# Side-chain edits in a minibinder against a DUF7665 protein

The target was a DUF7665 domain-containing protein from Burkholderiaceae, and the sequence used may represent one domain of it. The binder was a 63-residue minibinder.

Target sequence: MATGVMTPDERAFRGDLRKAPFMLGELEGRWKLESLEWPNALIDVTARDGLPYRLRFDLTNYPAAPPTARLWSRVENAALAPGLFPRSITGSGRVKDVFRTDWMNGTALYLPCDRTALAGHESWLQQMPSKRWQPSVGITHYLELVHELLNCPDYAPPAGA

Starting design: NKELKKIKKILTAALRKIEKKMKRNRARDDDDDDDDHSRRRNRRFSKIEDFLIQRLMFLMENE

Computed backbone of the complex, before any changes:
């Protein structure tokens, strides 16, 4: 569309950026919106060691549809190299289950609130109801799930960090 | 710019407190008879929240 008219999904997302849960995340340094070129957003989430991890979101039909996100290189502005993914301390814990390099070529986070990951895993809605997409909460729900993972005891930075 | 950082920190703490109170009120709606009181309290908190958000947005735009 070569118009200046904002679509309803973009308007809803921008409205959520002005709500307390999202603003508190930024004010407290837990995440930061780095760019918004609809329908894509780049949002950095801060891990417990201070490393920022950039998520590239596709927000099409927000908030009725769940977003889908992948890890993004802050330096190269491209898909994050697999060697730079957050690691699980044990090699097989929660962080590895979500930040997978081997599933879908790393194109989406393996989360029930992610549109791409939920496809073919609809049983997750019953198995993990607290992690399913919540349109009324919006992007903050996704960000809190990611922030919790990057700040849990299983989190480790990439090798050599 | 120390003054602006202090004000921003105070308003952020206030916003966090209001958000916690509003969450607590929503979680307490197990009793049917008290639902109306919780809604009225949250409307008052929502007005305070909107004020804090507006002031914080102004500070962020002007830093």
């Amino acid at each position: 569309m070569a118009t200046g008219v904002m679509t309803p999904d973009e308007r809803a997302f921008r409205g959520d950026l002005r709500k307390a849960p999202f603003m508190l995340g930024e004010l407290e340094g837990r995440w930061k919106l780095e760019s918004l070129e609809w329908p894509n957003a780049l949002i950095d989430v801060t891990a417990r060691d201070g490393l920022p991890y950039r998520l590239r979101f596709d927000l099409t039909n927000y908030p009725a549809a769940p977003p889908t996100a992948r890890l993004w290189s802050r330096v190269e502005n491209a898909a994050l190299a697999p060697g730079l993914f957050p690691r699980s301390i044990t090699g097989s814990g929660r962080v590895k289950d979500v930040f997978r390099t081997d599933w879908m070529n790393g194109t989406a986070l393996y989360l029930p609130c992610d549109r791409t990951a939920l496809a073919g895993h609809e049983s997750w809605l019953q198995q993990m109801p607290s992690k399913r997409w919540q349109p009324s909460v919006g992007i903050t729900h996704y960000l809190e799930l990611v922030h919790e993972l990057l700040n849990c005891p299983d989190y480790a930075p990439p090798a050599g960090a | 710019n120390k003054e602006l950082k202090k004000i921003k920190k105070i308003l952020t703490a206030a916003l966090r407190k209001i958000e916690k109170k509003m969450k607590r009120n929503r979680a307490r709606d197990d009793d049917d008879d008290d639902d109306d009181h919780s809604r009225r309290r949250n409307r008052r908190f929502s007005k305070i929240e909107d004020f804090l958000i507006q002031r914080l947005m102004f500070l962020m735009e002007n830093e």

The site was a mostly helical stretch of the target. Its nonpolar residues, A20, P21, M23, L24 and L27, were flanked by the charged R18 and E28, with R30 in an adjoining loop. All structures and effects were computed, by comparing predicted interfaces, and none was measured.

Two binder helices covered this site. On helix 1, K8 and T12 lay against target L27, L15 against A20 and L24, and E19 against P21 and L24. Binder R16 rested on target L24 and formed a salt bridge with E28, close to the like-charged R30. On helix 2, E49 met target A20, I53 met K19, A20 and M23, L56 met L27, and M57 met R18 and M23.

Each variant was made from, and compared with, the current lead, initially the starting design. All edits refer to binder positions.

## L15D/L56A/M57L

L15D/L56A/M57L was predicted to be strongly deleterious, and the variant could not be placed confidently on the target. Aspartate introduced a charge where binder L15 had covered target A20 and L24, and alanine removed most of the side chain that had reached L27. Either could plausibly have disrupted nonpolar packing. M57L was chemically milder, but the three effects could not be separated.

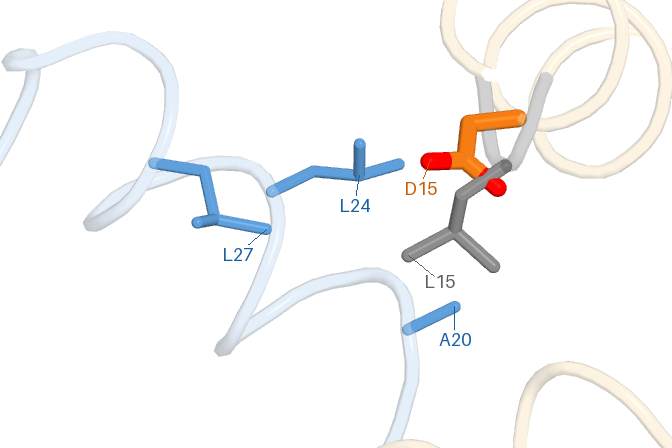
L15D near target A20, L24 and L27, overlaid on the earlier pose, with the old side chain gray, the new one orange and target residues blue. Each close-up shows one of several predicted models, with close polar atoms joined by dashes; the text counts only contacts that most of the models share.

## L15I/R16H/E19W

The predicted effect of L15I/R16H/E19W was also strongly negative, with no reliable pose. All three original residues had touched target L24. Isoleucine kept position 15 nonpolar but moved the branch toward the backbone. Histidine, short and mostly uncharged, was a poor candidate for the salt bridge to target E28, and tryptophan may have been too bulky beside P21.

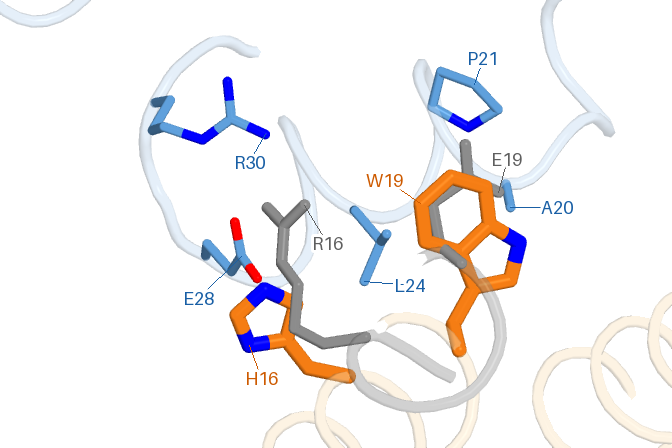
R16H and E19W overlaid on the earlier pose, with target A20, P21, L24, E28 and R30.

## A14K/F45L/M60W

A14K/F45L/M60W had a large negative predicted effect and left the binder's position uncertain. Binder A14 and F45 had made no consistent target contact, and M60 had only grazed target M23, E26 and L27. These contacts did not explain the result, although crowding by tryptophan or altered packing within the binder was possible.

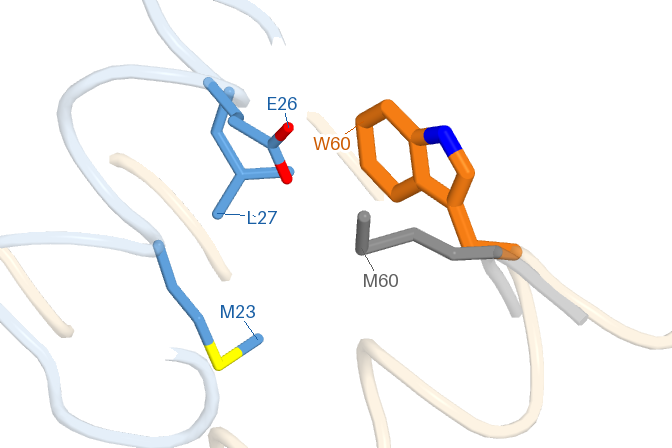
M60W overlaid on the earlier pose, beside target M23, E26 and L27.

## L15F/R16Y/E49R

For L15F/R16Y/E49R, the prediction was strongly deleterious, and no dependable complex emerged. Two aromatic rings replaced flexible side chains over target L24, and tyrosine could not supply the positive charge that had paired with E28. E49R reversed the charge next to target A20, on a stretch that already carried the basic R18 and K19. Shape and charge may both have contributed.

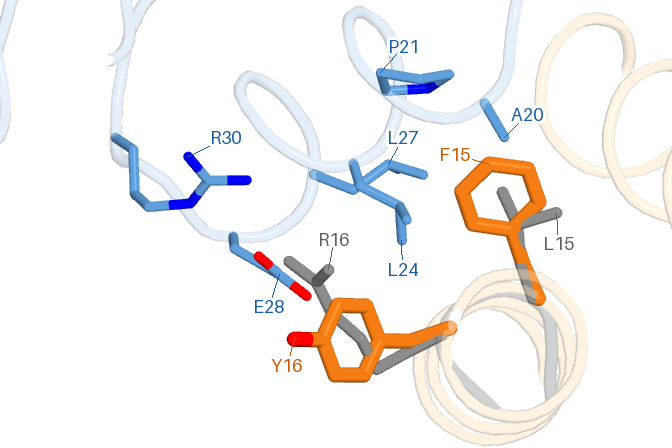
R16Y and L15F overlaid on the earlier pose, with target A20, P21, L24, L27, E28 and R30.

## R16H/E49D/M57F

R16H/E49D/M57F was predicted to be highly deleterious, again without a well-defined pose. Histidine once more replaced the partner of target E28. Aspartate kept the charge at binder position 49 but shortened its reach toward target A20, while phenylalanine put a rigid ring where methionine had fitted against R18 and M23.

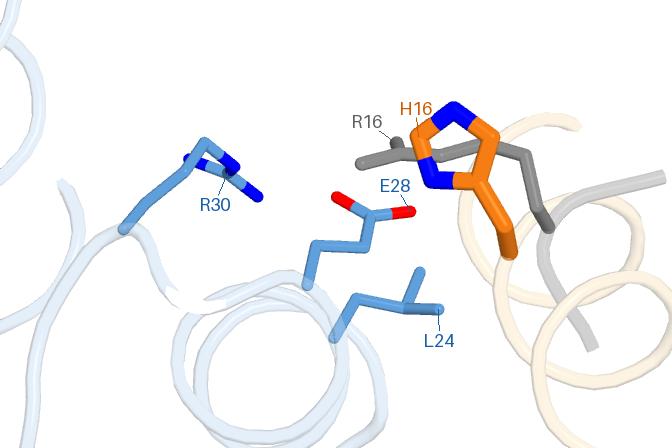
R16H overlaid on the earlier pose, near target L24, E28 and R30.

## K8R/E19L/E49T

A strongly negative effect was predicted for K8R/E19L/E49T, whose placement was unreliable. K8R conserved the charge beside target L27. The other edits removed the glutamates that had lain against target P21 and L24 and against A20. Leucine might have seemed suited to such nonpolar neighbors, but added hydrophobicity did not help in this combination.

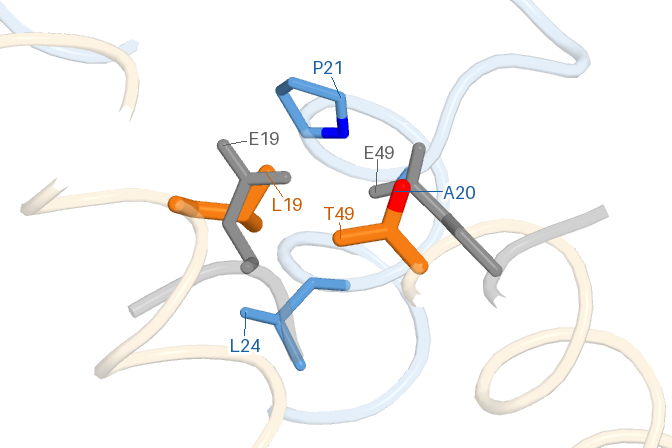
E19L and E49T with target A20, P21 and L24.

## K8L/E19D/E49A

K8L/E19D/E49A was likewise predicted to be severely deleterious, and the pose became uncertain. All three edits shortened side chains that had touched the target, at L27, at P21 and L24, and at A20, respectively. Lysine and glutamate can pack through their methylene groups while leaving their charged ends in water, an arrangement that shorter replacements may not have reproduced.

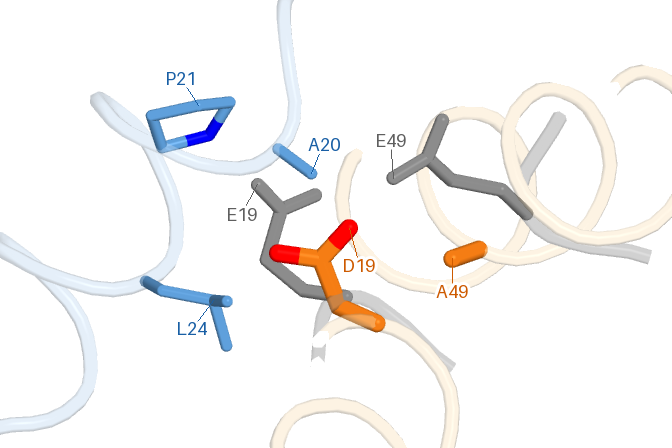
E19D and E49A with target A20, P21 and L24.

## K8R/L15T/R16K

The predicted effect of K8R/L15T/R16K was large and negative, with no trustworthy pose. Threonine offered target A20 and L24 less nonpolar surface than leucine had. The other edits retained positive charge, although lysine lacks the reach and broad hydrogen-bonding group that arginine had presented to target E28. Conserving charge was not sufficient here, but L15T alone might have accounted for the loss.

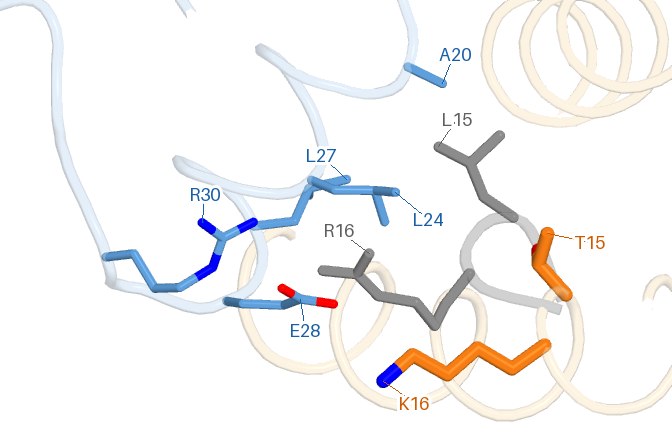
R16K and L15T overlaid on the earlier pose, with target A20, L24, L27, E28 and R30.

## R16M/E19S/M57K

R16M/E19S/M57K was predicted to be strongly deleterious and yielded no credible binding arrangement. Methionine could in principle have covered target L24, but could not form a salt bridge with E28. Serine left little side chain to meet P21 and L24, and lysine at binder position 57 brought a potentially repulsive charge toward target R18.

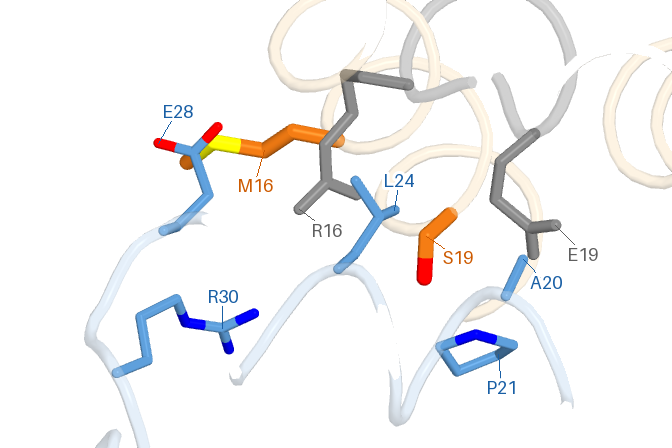
R16M and E19S with target A20, P21, L24, E28 and R30.

## N25L/R44K/M57E

N25L/R44K/M57E was predicted to be neutral, and the starting design remained the current lead. Binder positions 25 and 44 had no persistent target contact before or after editing. E57 kept methionine's packing against target M23 and formed a salt bridge with R18. The new ion pair brought no net gain, perhaps because it was offset by the cost of partly removing a carboxylate from water.

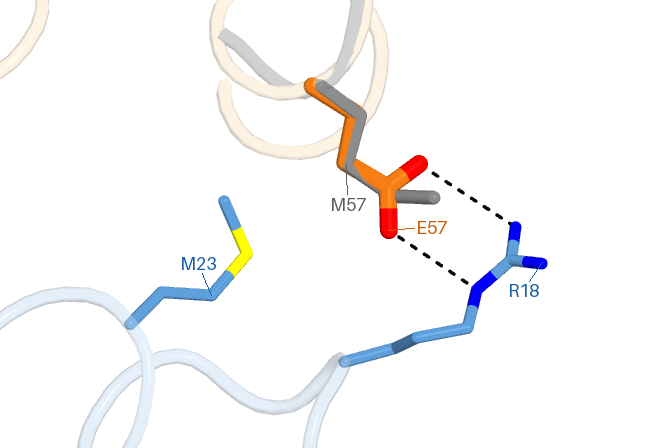
M57E with target R18 and M23.

## E19D/E49R/M57A

The prediction for E19D/E49R/M57A was strongly negative, and the binder had no secure placement. Aspartate shortened the side chain facing target P21 and L24, arginine reversed the charge beside A20, and alanine offered little to R18 and M23. E19D and E49R had each appeared in an earlier deleterious variant, but neither had been tested alone.

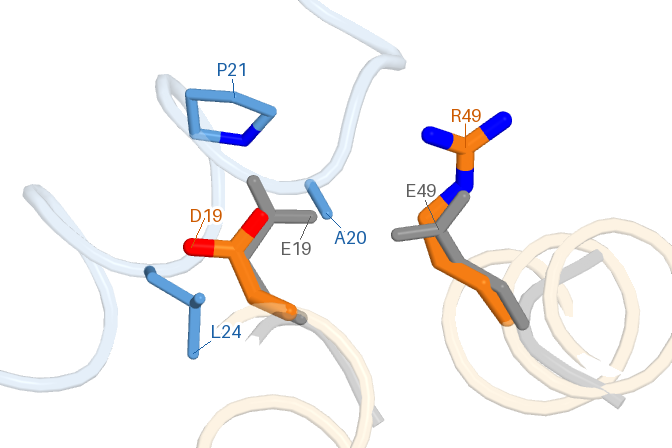
E19D and E49R overlaid on the earlier pose, with target A20, P21 and L24.

## A14Q/R55Q/M57L

A14Q/R55Q/M57L was predicted to be beneficial and became the current lead, carrying all three edits forward. Binder L57 packed against target R18 and M23, as methionine had, and positions 14 and 55 remained without regular target contact. The less flexible leucine may have fitted more readily, or the glutamines may have acted through the binder's own structure, so the gain could not be assigned. The tolerance of M57L here suggested that L15D or L56A had driven the first variant's loss.

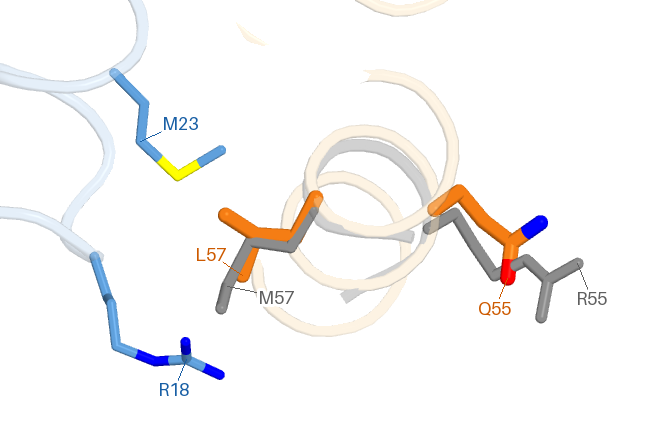
M57L and R55Q, with target R18 and M23.

## R16V/L56Q/L57F

R16V/L56Q/L57F had a strongly deleterious predicted effect, with no confidently modelled complex. Valine could not replace the salt bridge from binder R16 to target E28, and glutamine set a polar amide where leucine had met L27. Phenylalanine again added a ring beside target R18 and M23, although on both occasions R16 had also been replaced.

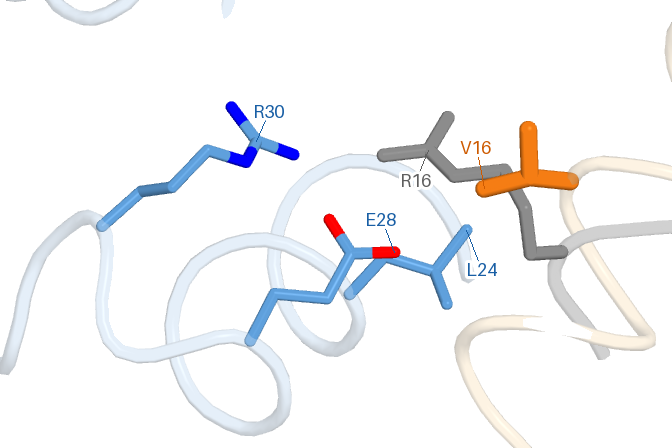
R16V overlaid on the earlier pose, near target L24, E28 and R30.

## E3A/K20D/I53V

The predicted effect of E3A/K20D/I53V was positive, and this variant became the current lead with all three edits retained. Although smaller by one carbon, binder V53 packed against target A20 and M23 just as isoleucine had in the preceding lead. Positions 3 and 20 of the binder made no sustained target contact in either design. The contacts therefore showed that valine was adequate but did not explain the improvement.

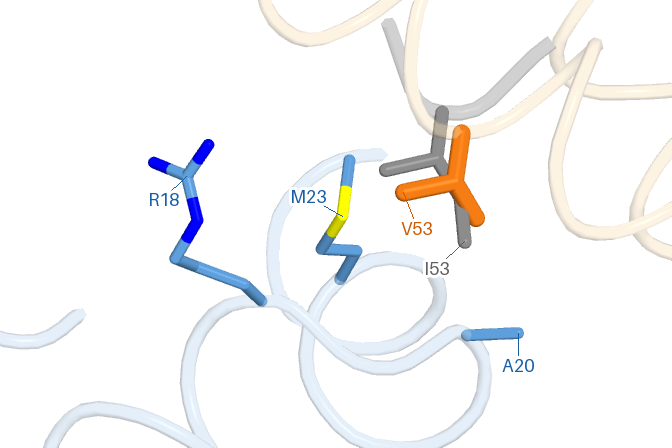
I53V with target R18, A20 and M23.

## T12I/L56H/L57E

T12I/L56H/L57E was predicted to be deleterious and was not adopted. Binder I12 reached target L24 as well as L27, and H56 kept L27 while adding packing against M23 and a hydrogen bond to E26. The pose shifted, however. Binder K8 gained a hydrogen bond to the backbone of target L27, L11 gained contact with L27 and L15 with M23, but E49 and V53 both lost target A20.

Binder E57 only brushed target R18, without the salt bridge or M23 packing seen in N25L/R44K/M57E. The new contacts apparently did not compensate for loosening helix 2 from the R18 and A20 end of the site.

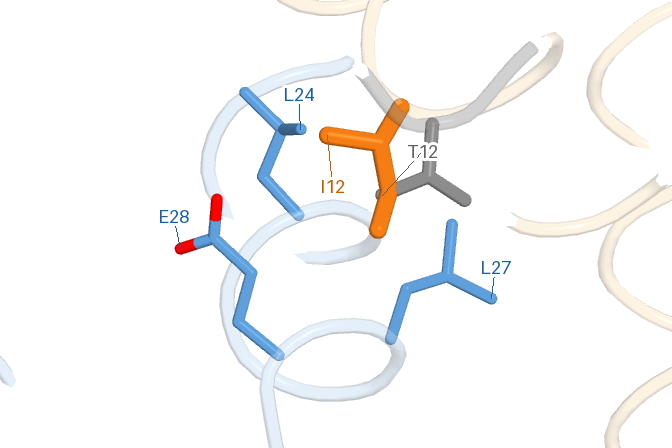
T12I with target L24, L27 and E28.

## L15V/Q54Y/L57Q

A large negative effect was predicted for L15V/Q54Y/L57Q, and the pose was no longer reliable. Valine shortened the side chain covering target A20 and L24, and glutamine made the contact with R18 and M23 more polar. Binder Q54 had not consistently touched the target. Smaller, larger, polar and isomeric replacements of L15 had now all appeared in strongly deleterious variants, suggesting a need for leucine's particular shape, though other edits always accompanied them.

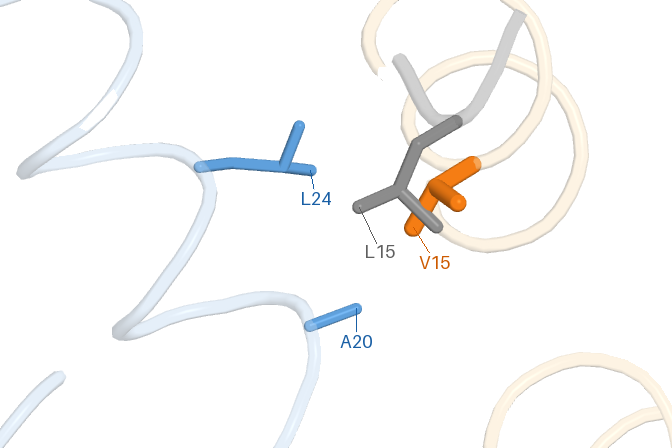
L15V with target A20 and L24.

## R28K/D32G/L56I

R28K/D32G/L56I was predicted to be neutral, so the current lead was kept. Binder position 28, in helix 1, and position 32, in the loop, lacked stable target contacts before and after. I56 preserved the packing against target L27 and also reached M23. Position 56 thus appeared to accept another aliphatic side chain of the same size, with no evident reward for the extra contact.

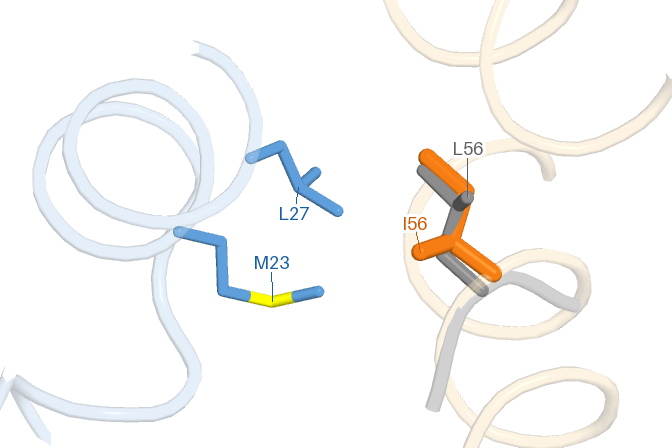
L56I with target M23 and L27.

## Final design and preferences of the site

The best design overall was E3A/A14Q/K20D/I53V/R55Q/M57L. Its interface was confidently predicted and compared favorably with that of the starting design.

Final design: NKALKKIKKILTAQLRKIEDKMKRNRARDDDDDDDDHSRRRNRRFSKIEDFLVQQLLFLMENE

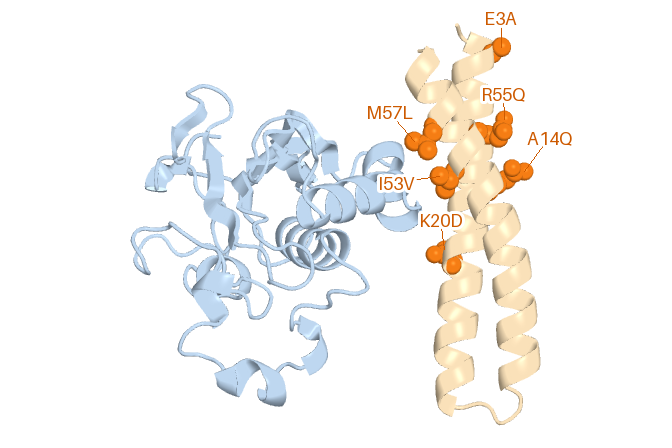
The final complex, with the target pale blue, the binder pale orange and side chains that differ from the start shown as orange spheres.

The predictions favored keeping the contact face of helix 1: leucine at binder position 15 over target A20 and L24, arginine at 16 lying on L24 and pairing with E28, glutamate at 19 against P21 and L24, and K8 and T12 beside L27. On helix 2, they favored glutamate at 49 against target A20 and moderately sized aliphatic residues elsewhere: valine or isoleucine at 53 for A20 and M23, leucine or isoleucine at 56 for L27, and leucine or methionine at 57 for R18 and M23. Glutamate at 57 was tolerated in the variant where it paired with R18.

Every variant that replaced binder K8, L15, R16, E19 or E49 lost a reliable pose, as did those that placed an aromatic residue at 57 or 60, although no edit was tested alone. The predictions argued against such changes, against stripping side chains back to alanine at the interface, and against gaining contacts near target L27 at the expense of A20.